# Design review: a minibinder against a multiubiquitin domain-containing protein

The starting design was a helical minibinder of 70 residues, modelled against a multiubiquitin domain-containing protein from Phenylobacterium sp., or possibly one domain of it. All structures and binding effects described here were computed, and none is an experimental measurement.

Target sequence: MTDTATGDAEDLEACVREDRRPREAGPYRVQIGDGLFRFRAIICDDALHTGRSLLELAGLAPVEQHVLFAVLADGLLEEIRLEEALDLREGVEKLLGFRSDRIFRFLIDGHEFHWGGRFLTGATVLNLAKADAAHGVWLRDADGGERRVGPAELIDLSQPGVETFVTRALAE

Starting binder sequence: QTEQEIAKELVKVAKEFVKEAEKNGGPKDAAKAFAKFVKENPDYVKEAKKHLDFDVIMQVFYGVVQMVKQ

The binder sat on the target mainly through helices 1 and 4. On helix 1, E3 formed a salt bridge with target R118, while Q4 and A7 met target L154. On helix 4, V56 and V60 also rested on that leucine, Q59 hydrogen-bonded to target T124 and the backbone of target F119 and T121, and F54 and M58 leaned on target F37. Near the binder's C-terminus, Q66, M67 and Q70 reached the target loops bearing A133 and P151.

Each mutant was made from the best design so far, called the baseline, and compared with it. Edits always refer to binder residues.

## 1. K32Q/L52M/M58W

Carrying K32Q/L52M/M58W, the binder was predicted to attach to the target less firmly. Binder W58 lay against target F37 as the methionine had, so the larger ring found no new partner. Binder M52 lost the leucine's faint contact with target L154, and binder Q32 only grazed target E13 and E93. Elsewhere, binder Y62 gained target A123, but binder Q66 left target A133 and P151. No single edit could be blamed, and none was kept.

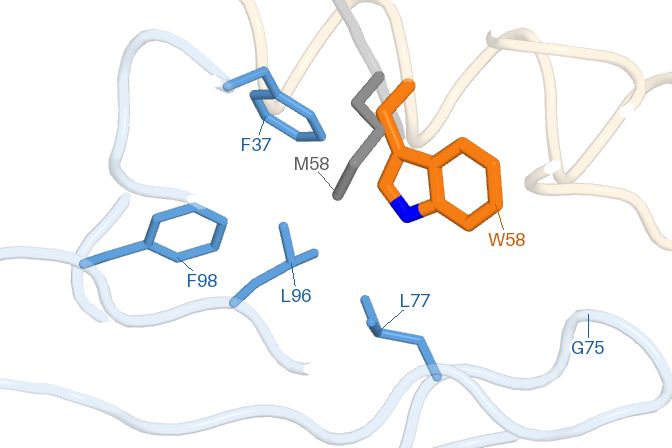
M58W near target F37, L77 and F98, with the old side chain in gray, the new one in orange and target residues in blue. Each close-up shows one of several predicted models, with close polar atoms joined by dashes; the text follows the consensus of the predictions, so the two can differ.

## 2. D29F/Q59L/Y62F

D29F/Q59L/Y62F was expected to weaken binding greatly. The mutant could not be placed reliably on the target, and the baseline stayed. Leucine has no polar side-chain group to replace the hydrogen bonding of binder Q59, a plausible cost. However, the other edits also removed the binder's D29 charge near target E93 and its Y62 hydroxyl, so the cause remained open.

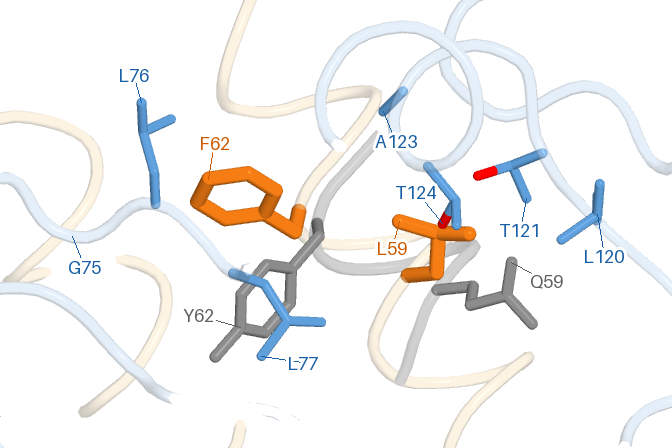
Q59L and Y62F laid onto the earlier design's pose, near target L120, T121, A123 and T124.

## 3. D55E/M58E/V60I

Introduced into the binder, D55E/M58E/V60I gave a predicted affinity that was much improved. The pose shifted, and binder position 58 exchanged its contact with target F37 for packing against target L36 and a salt bridge with target R38. Glutamate can serve both, with methylene groups for the leucine and a carboxylate for the arginine.

Binder position 55 left target F98 and lightly touched the same two residues, while binder I60 kept the valine's contact with target L154. Target L36 also gained binder Q59 and Y62 and lost binder F54. The salt bridge was a likely contributor, though no edit was isolated. All three entered the baseline.

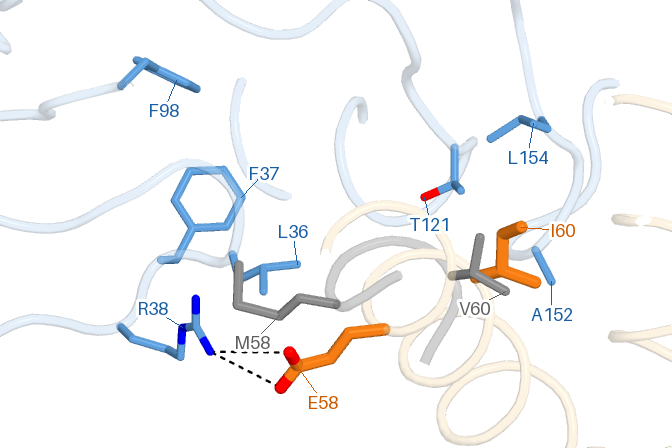
M58E and V60I with target L36, F37, R38 and L154.

## 4. V64F

The V64F mutant was compared with the new baseline, and its predicted binding was judged far worse. Binder V64 had only brushed target A152, and with phenylalanine there, no dependable complex emerged. The space beside this target loop may have been too tight for an aromatic ring. Valine was retained.

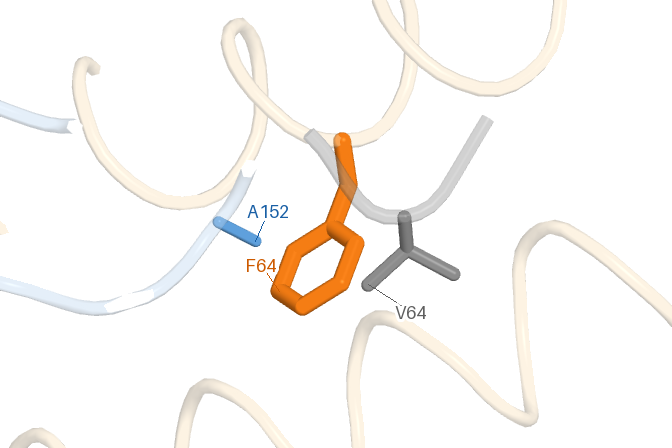
V64F beside target A152.

## 5. Q4M/E55Q

All told, the Q4M/E55Q mutant was modelled to bind about as strongly as the baseline. Binder M4 replaced a hydrogen bond to the backbone of target L154 with packing against that residue. Binder Q55 hydrogen-bonded to target D34 and lay against target L36, and binder L52 picked up target F119. Gains and losses may have cancelled, and neither edit was carried forward.

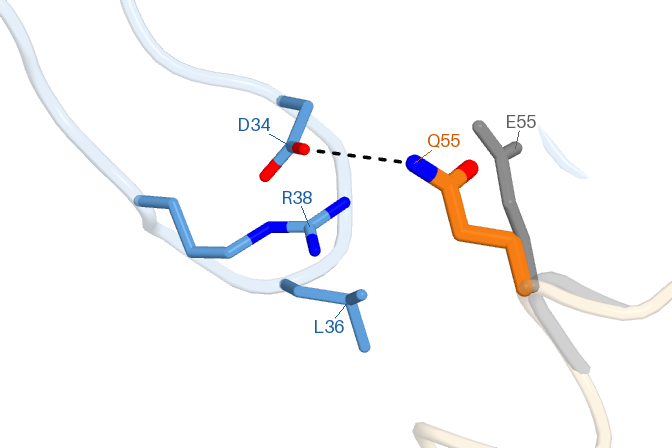
E55Q among target D34, L36 and R38.

## 6. Q4F

With Q4F, the binder was predicted to hold the target far less firmly. The ring contacted target L154 and D156, but the hydrogen bond to the target L154 backbone disappeared, and binder Q66 lost target A133. Methionine had given up the same bond without a net penalty, albeit alongside E55Q. The bulk of a rigid ring beside an aspartate may therefore have mattered in addition to the lost bond. The edit was dropped.

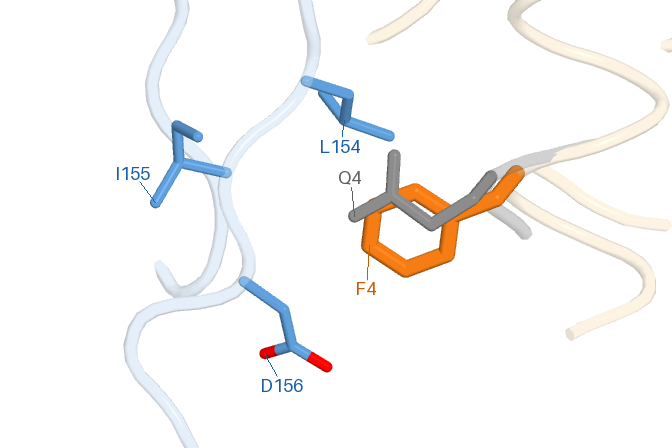
Q4F beside target L154, I155 and D156.

## 7. A7L/V64T/M67K

A7L/V64T/M67K was expected to weaken binding severely. In the baseline, these three positions had faced target L154, A152 and P151, respectively. The mutant had no trustworthy placement, so its contacts could not explain the result. Crowding from a leucine in place of the binder's small A7 was one possibility. The baseline was unchanged.

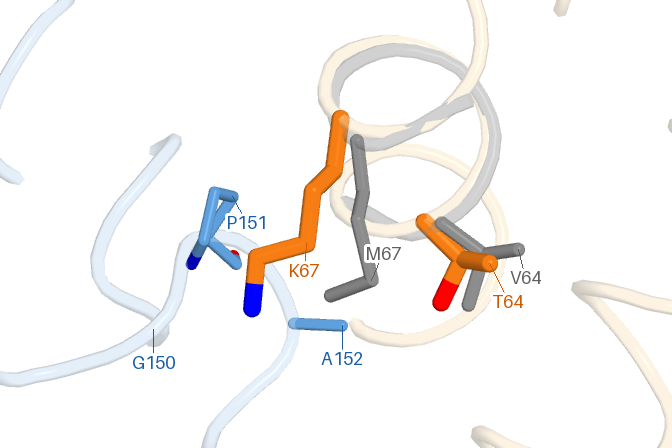
M67K and V64T laid onto the earlier design's pose, near target G150, P151 and A152.

## 8. M67E

On its own, M67E gave an improved computed affinity. Binder E67 preserved the methionine's contact with target P151, extended it to target A152 and hydrogen-bonded to that alanine's backbone. Loops often expose backbone amides, and a long side chain ending in an acceptor probably suited this one. The edit joined the baseline.

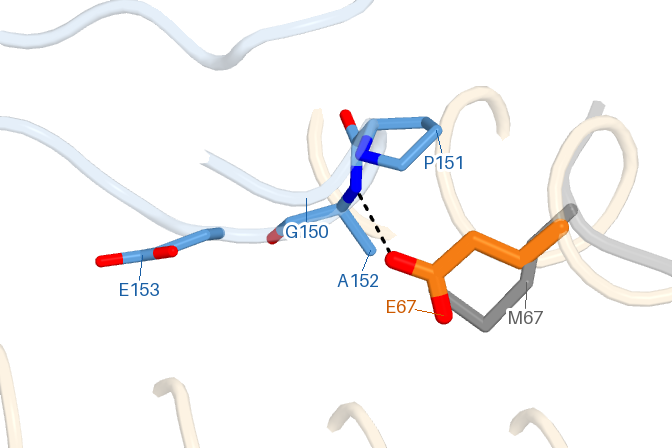
M67E beside target G150, P151, A152 and E153.

## 9. V56T

Set against the baseline, the V56T mutant was judged worse in predicted binding. Binder V56 had touched both target F119 and L154, whereas threonine kept only F119. Binder Q66 also moved from target A133 to A123. Threonine is close to valine in shape, which suggested that its hydroxyl was a poorer match for these nonpolar neighbours in this baseline. Valine stayed.

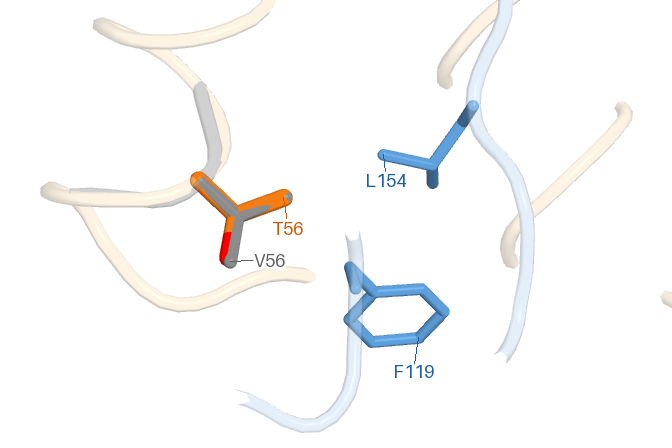
V56T with target F119 and L154.

## 10. Q59M/Q66F

Overall, the Q59M/Q66F mutant was predicted to bind the target more strongly. Binder M59 gave up hydrogen bonds to target T121 and T124, but kept packing against target L36, L120 and T121 and added F119. Binder F66 retained target A133 and P151 and also reached A123 and L126 on a target helix.

Elsewhere, binder E67 lost its backbone hydrogen bond, and binder E3 left target F119 and came near the like charge of target D156. Broader nonpolar contact apparently outweighed these costs, though the two edits' shares were not separated. Both were carried forward.

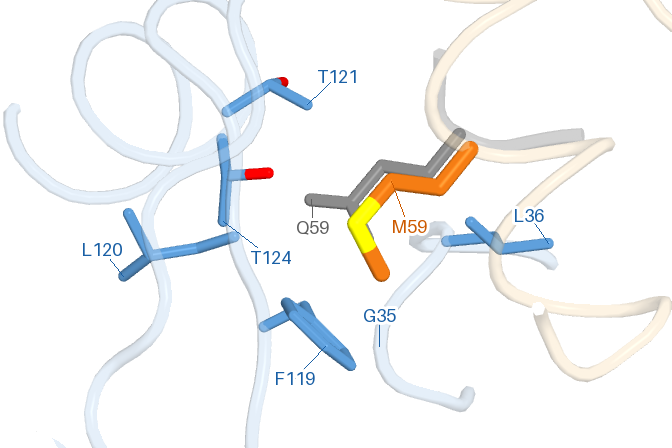
Q59M among target L36, F119, L120, T121 and T124.

## 11. V56T

Carrying V56T, the updated binder was predicted to attach with about equal firmness. This time threonine maintained contact with both target F119 and L154, which may explain why the penalty seen in mutant 9 did not recur. The cost of the hydroxyl thus seemed to depend on the surrounding interface. The edit was not adopted.

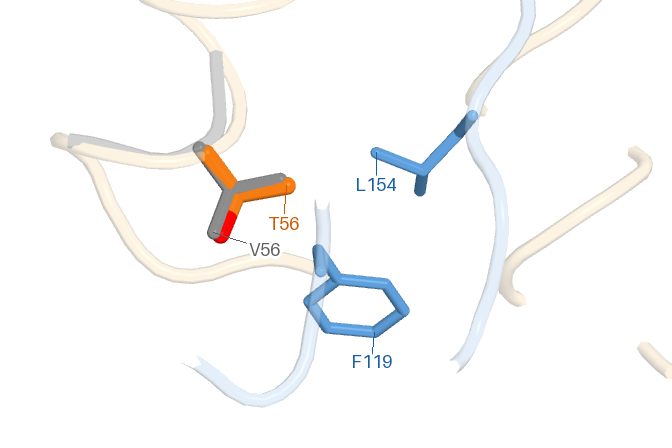
V56T beside target F119 and L154.

## 12. E55I/Q70L

E55I/Q70L was expected to weaken binding sharply. In the baseline as it then stood, binder E55 lay against target L36 and formed a salt bridge with target R38, despite the nearby negative charge of target D34. Binder Q70 touched target A133 and hydrogen-bonded to its backbone. The mutant yielded no convincing bound arrangement, perhaps because polar side chains had been removed at both ends of helix 4. Neither edit was kept.

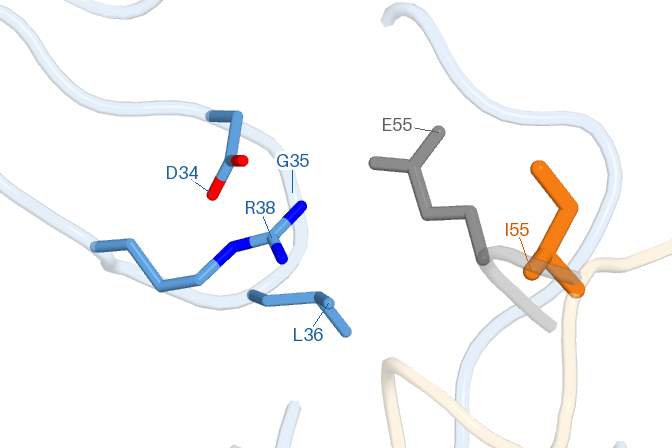
E55I laid onto the earlier design's pose, near target D34, G35, L36 and R38.

## 13. E58Y

Introduced alone, E58Y left the predicted affinity badly compromised. Binder Y58 made no lasting contact, forfeiting both the packing against target L36 and the salt bridge with target R38. The pose shifted, with binder F34 and F54 returning to target F37 and G35 as in the starting design, and binder V11 leaving target A152. This suggested that binder E58 helped hold the pose reached in mutant 3. It was retained.

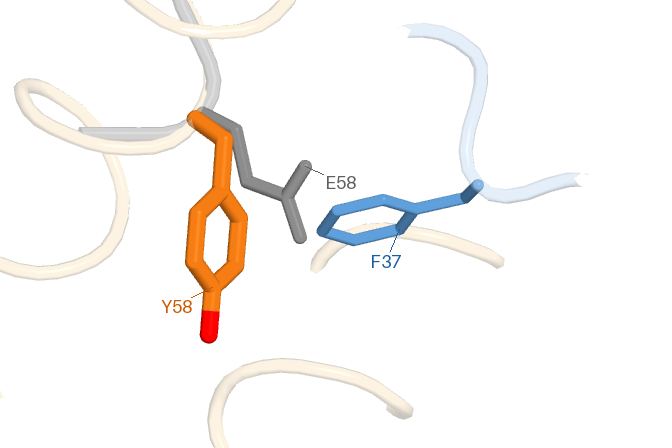
E58Y near target F37, with the old binder laid onto the new pose.

## 14. V11I/E55Q/E67A

The V11I/E55Q/E67A mutant was weighed against the baseline, and its modelled binding was judged far worse. Binder I11 and A67 still met target A152 and P151, respectively, but binder Q55 lacked the salt bridge to target R38 and only skimmed target G35 and L36. E55Q had been tolerated in mutant 5, when there was no such bridge to lose. That difference offered an explanation without clearing the other two edits. All three were discarded.

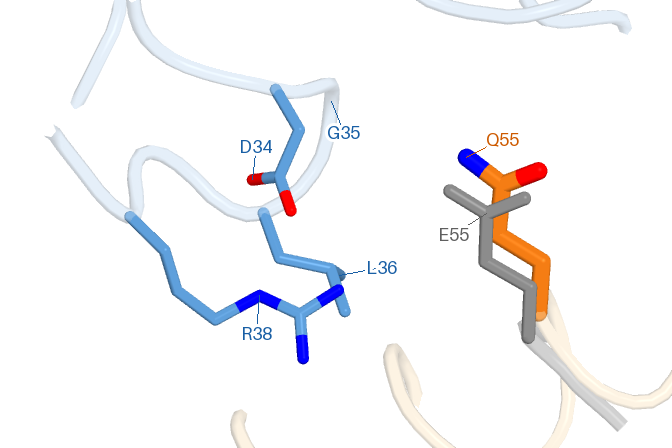
E55Q with target D34, G35, L36 and R38.

## 15. D29P

All told, the D29P mutant was computed to bind much as the baseline did. Neither aspartate nor proline at this binder loop position made persistent contact with the target, consistent with a site outside the interface. The baseline kept aspartate.

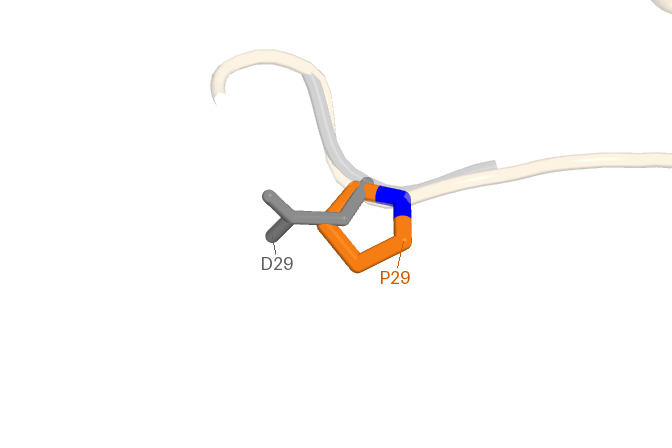
D29P, with no target residue close enough to be drawn.

## 16. E58Y/F66E/Q70F

Bearing E58Y/F66E/Q70F, the binder was predicted to attach far less firmly. No reliable complex was obtained. E58Y had already been very damaging alone, so the other edits could not be judged. They put a charge where binder F66 had covered a nonpolar target patch, and a ring where binder Q70 had hydrogen-bonded to target A133. None was kept.

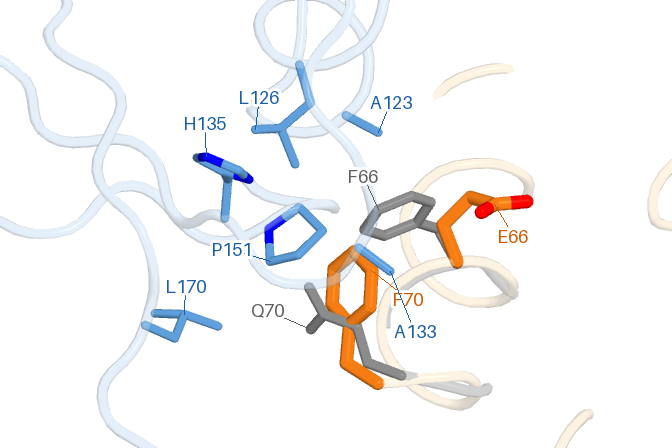
F66E and Q70F laid onto the earlier design's pose, near target A123, L126, A133, H135 and P151.

## The resulting design and the target's preferences

The best design overall was mutant 10, which carried D55E/M58E/Q59M/V60I/Q66F/M67E relative to the start. Its predicted binding was far better than the starting design's, and its interface was modelled with confidence.

Final binder sequence: QTEQEIAKELVKVAKEFVKEAEKNGGPKDAAKAFAKFVKENPDYVKEAKKHLDFEVIEMIFYGVVFEVKQ

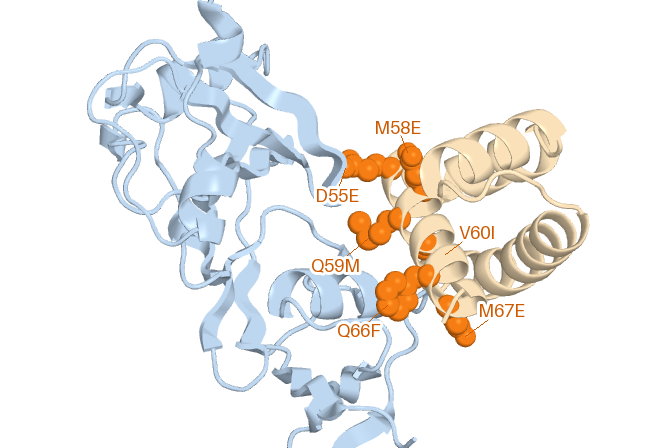
The final complex, with the target in pale blue, the binder in pale orange and side chains that differ from the start as orange spheres.

The predictions favored an interface carried by binder helix 4, with glutamates at positions 55 and 58 lying over target L36 and pairing with target R38. The evidence was clearest for binder E58. They also favored nonpolar side chains along that helix: V56 and I60 against target L154, M59 across target L36 and F119 to T121, and F66 over target A123, L126, A133 and P151. Binder M59 and F66 were supported only as a pair, and I60 only as part of a triple edit.

At the edges, the favored design had glutamate at binder position 67 beside target P151, and glutamines at positions 4 and 70 bonding to the target backbone. Binder E3, paired with target R118, was never edited. The predictions argued directly against phenylalanine at binder positions 4 and 64 and tyrosine at 58, while threonine at 56 was neutral at best. More tentatively, they favored keeping binder position 7 small and preserving the charge at 55 once it engaged target R38.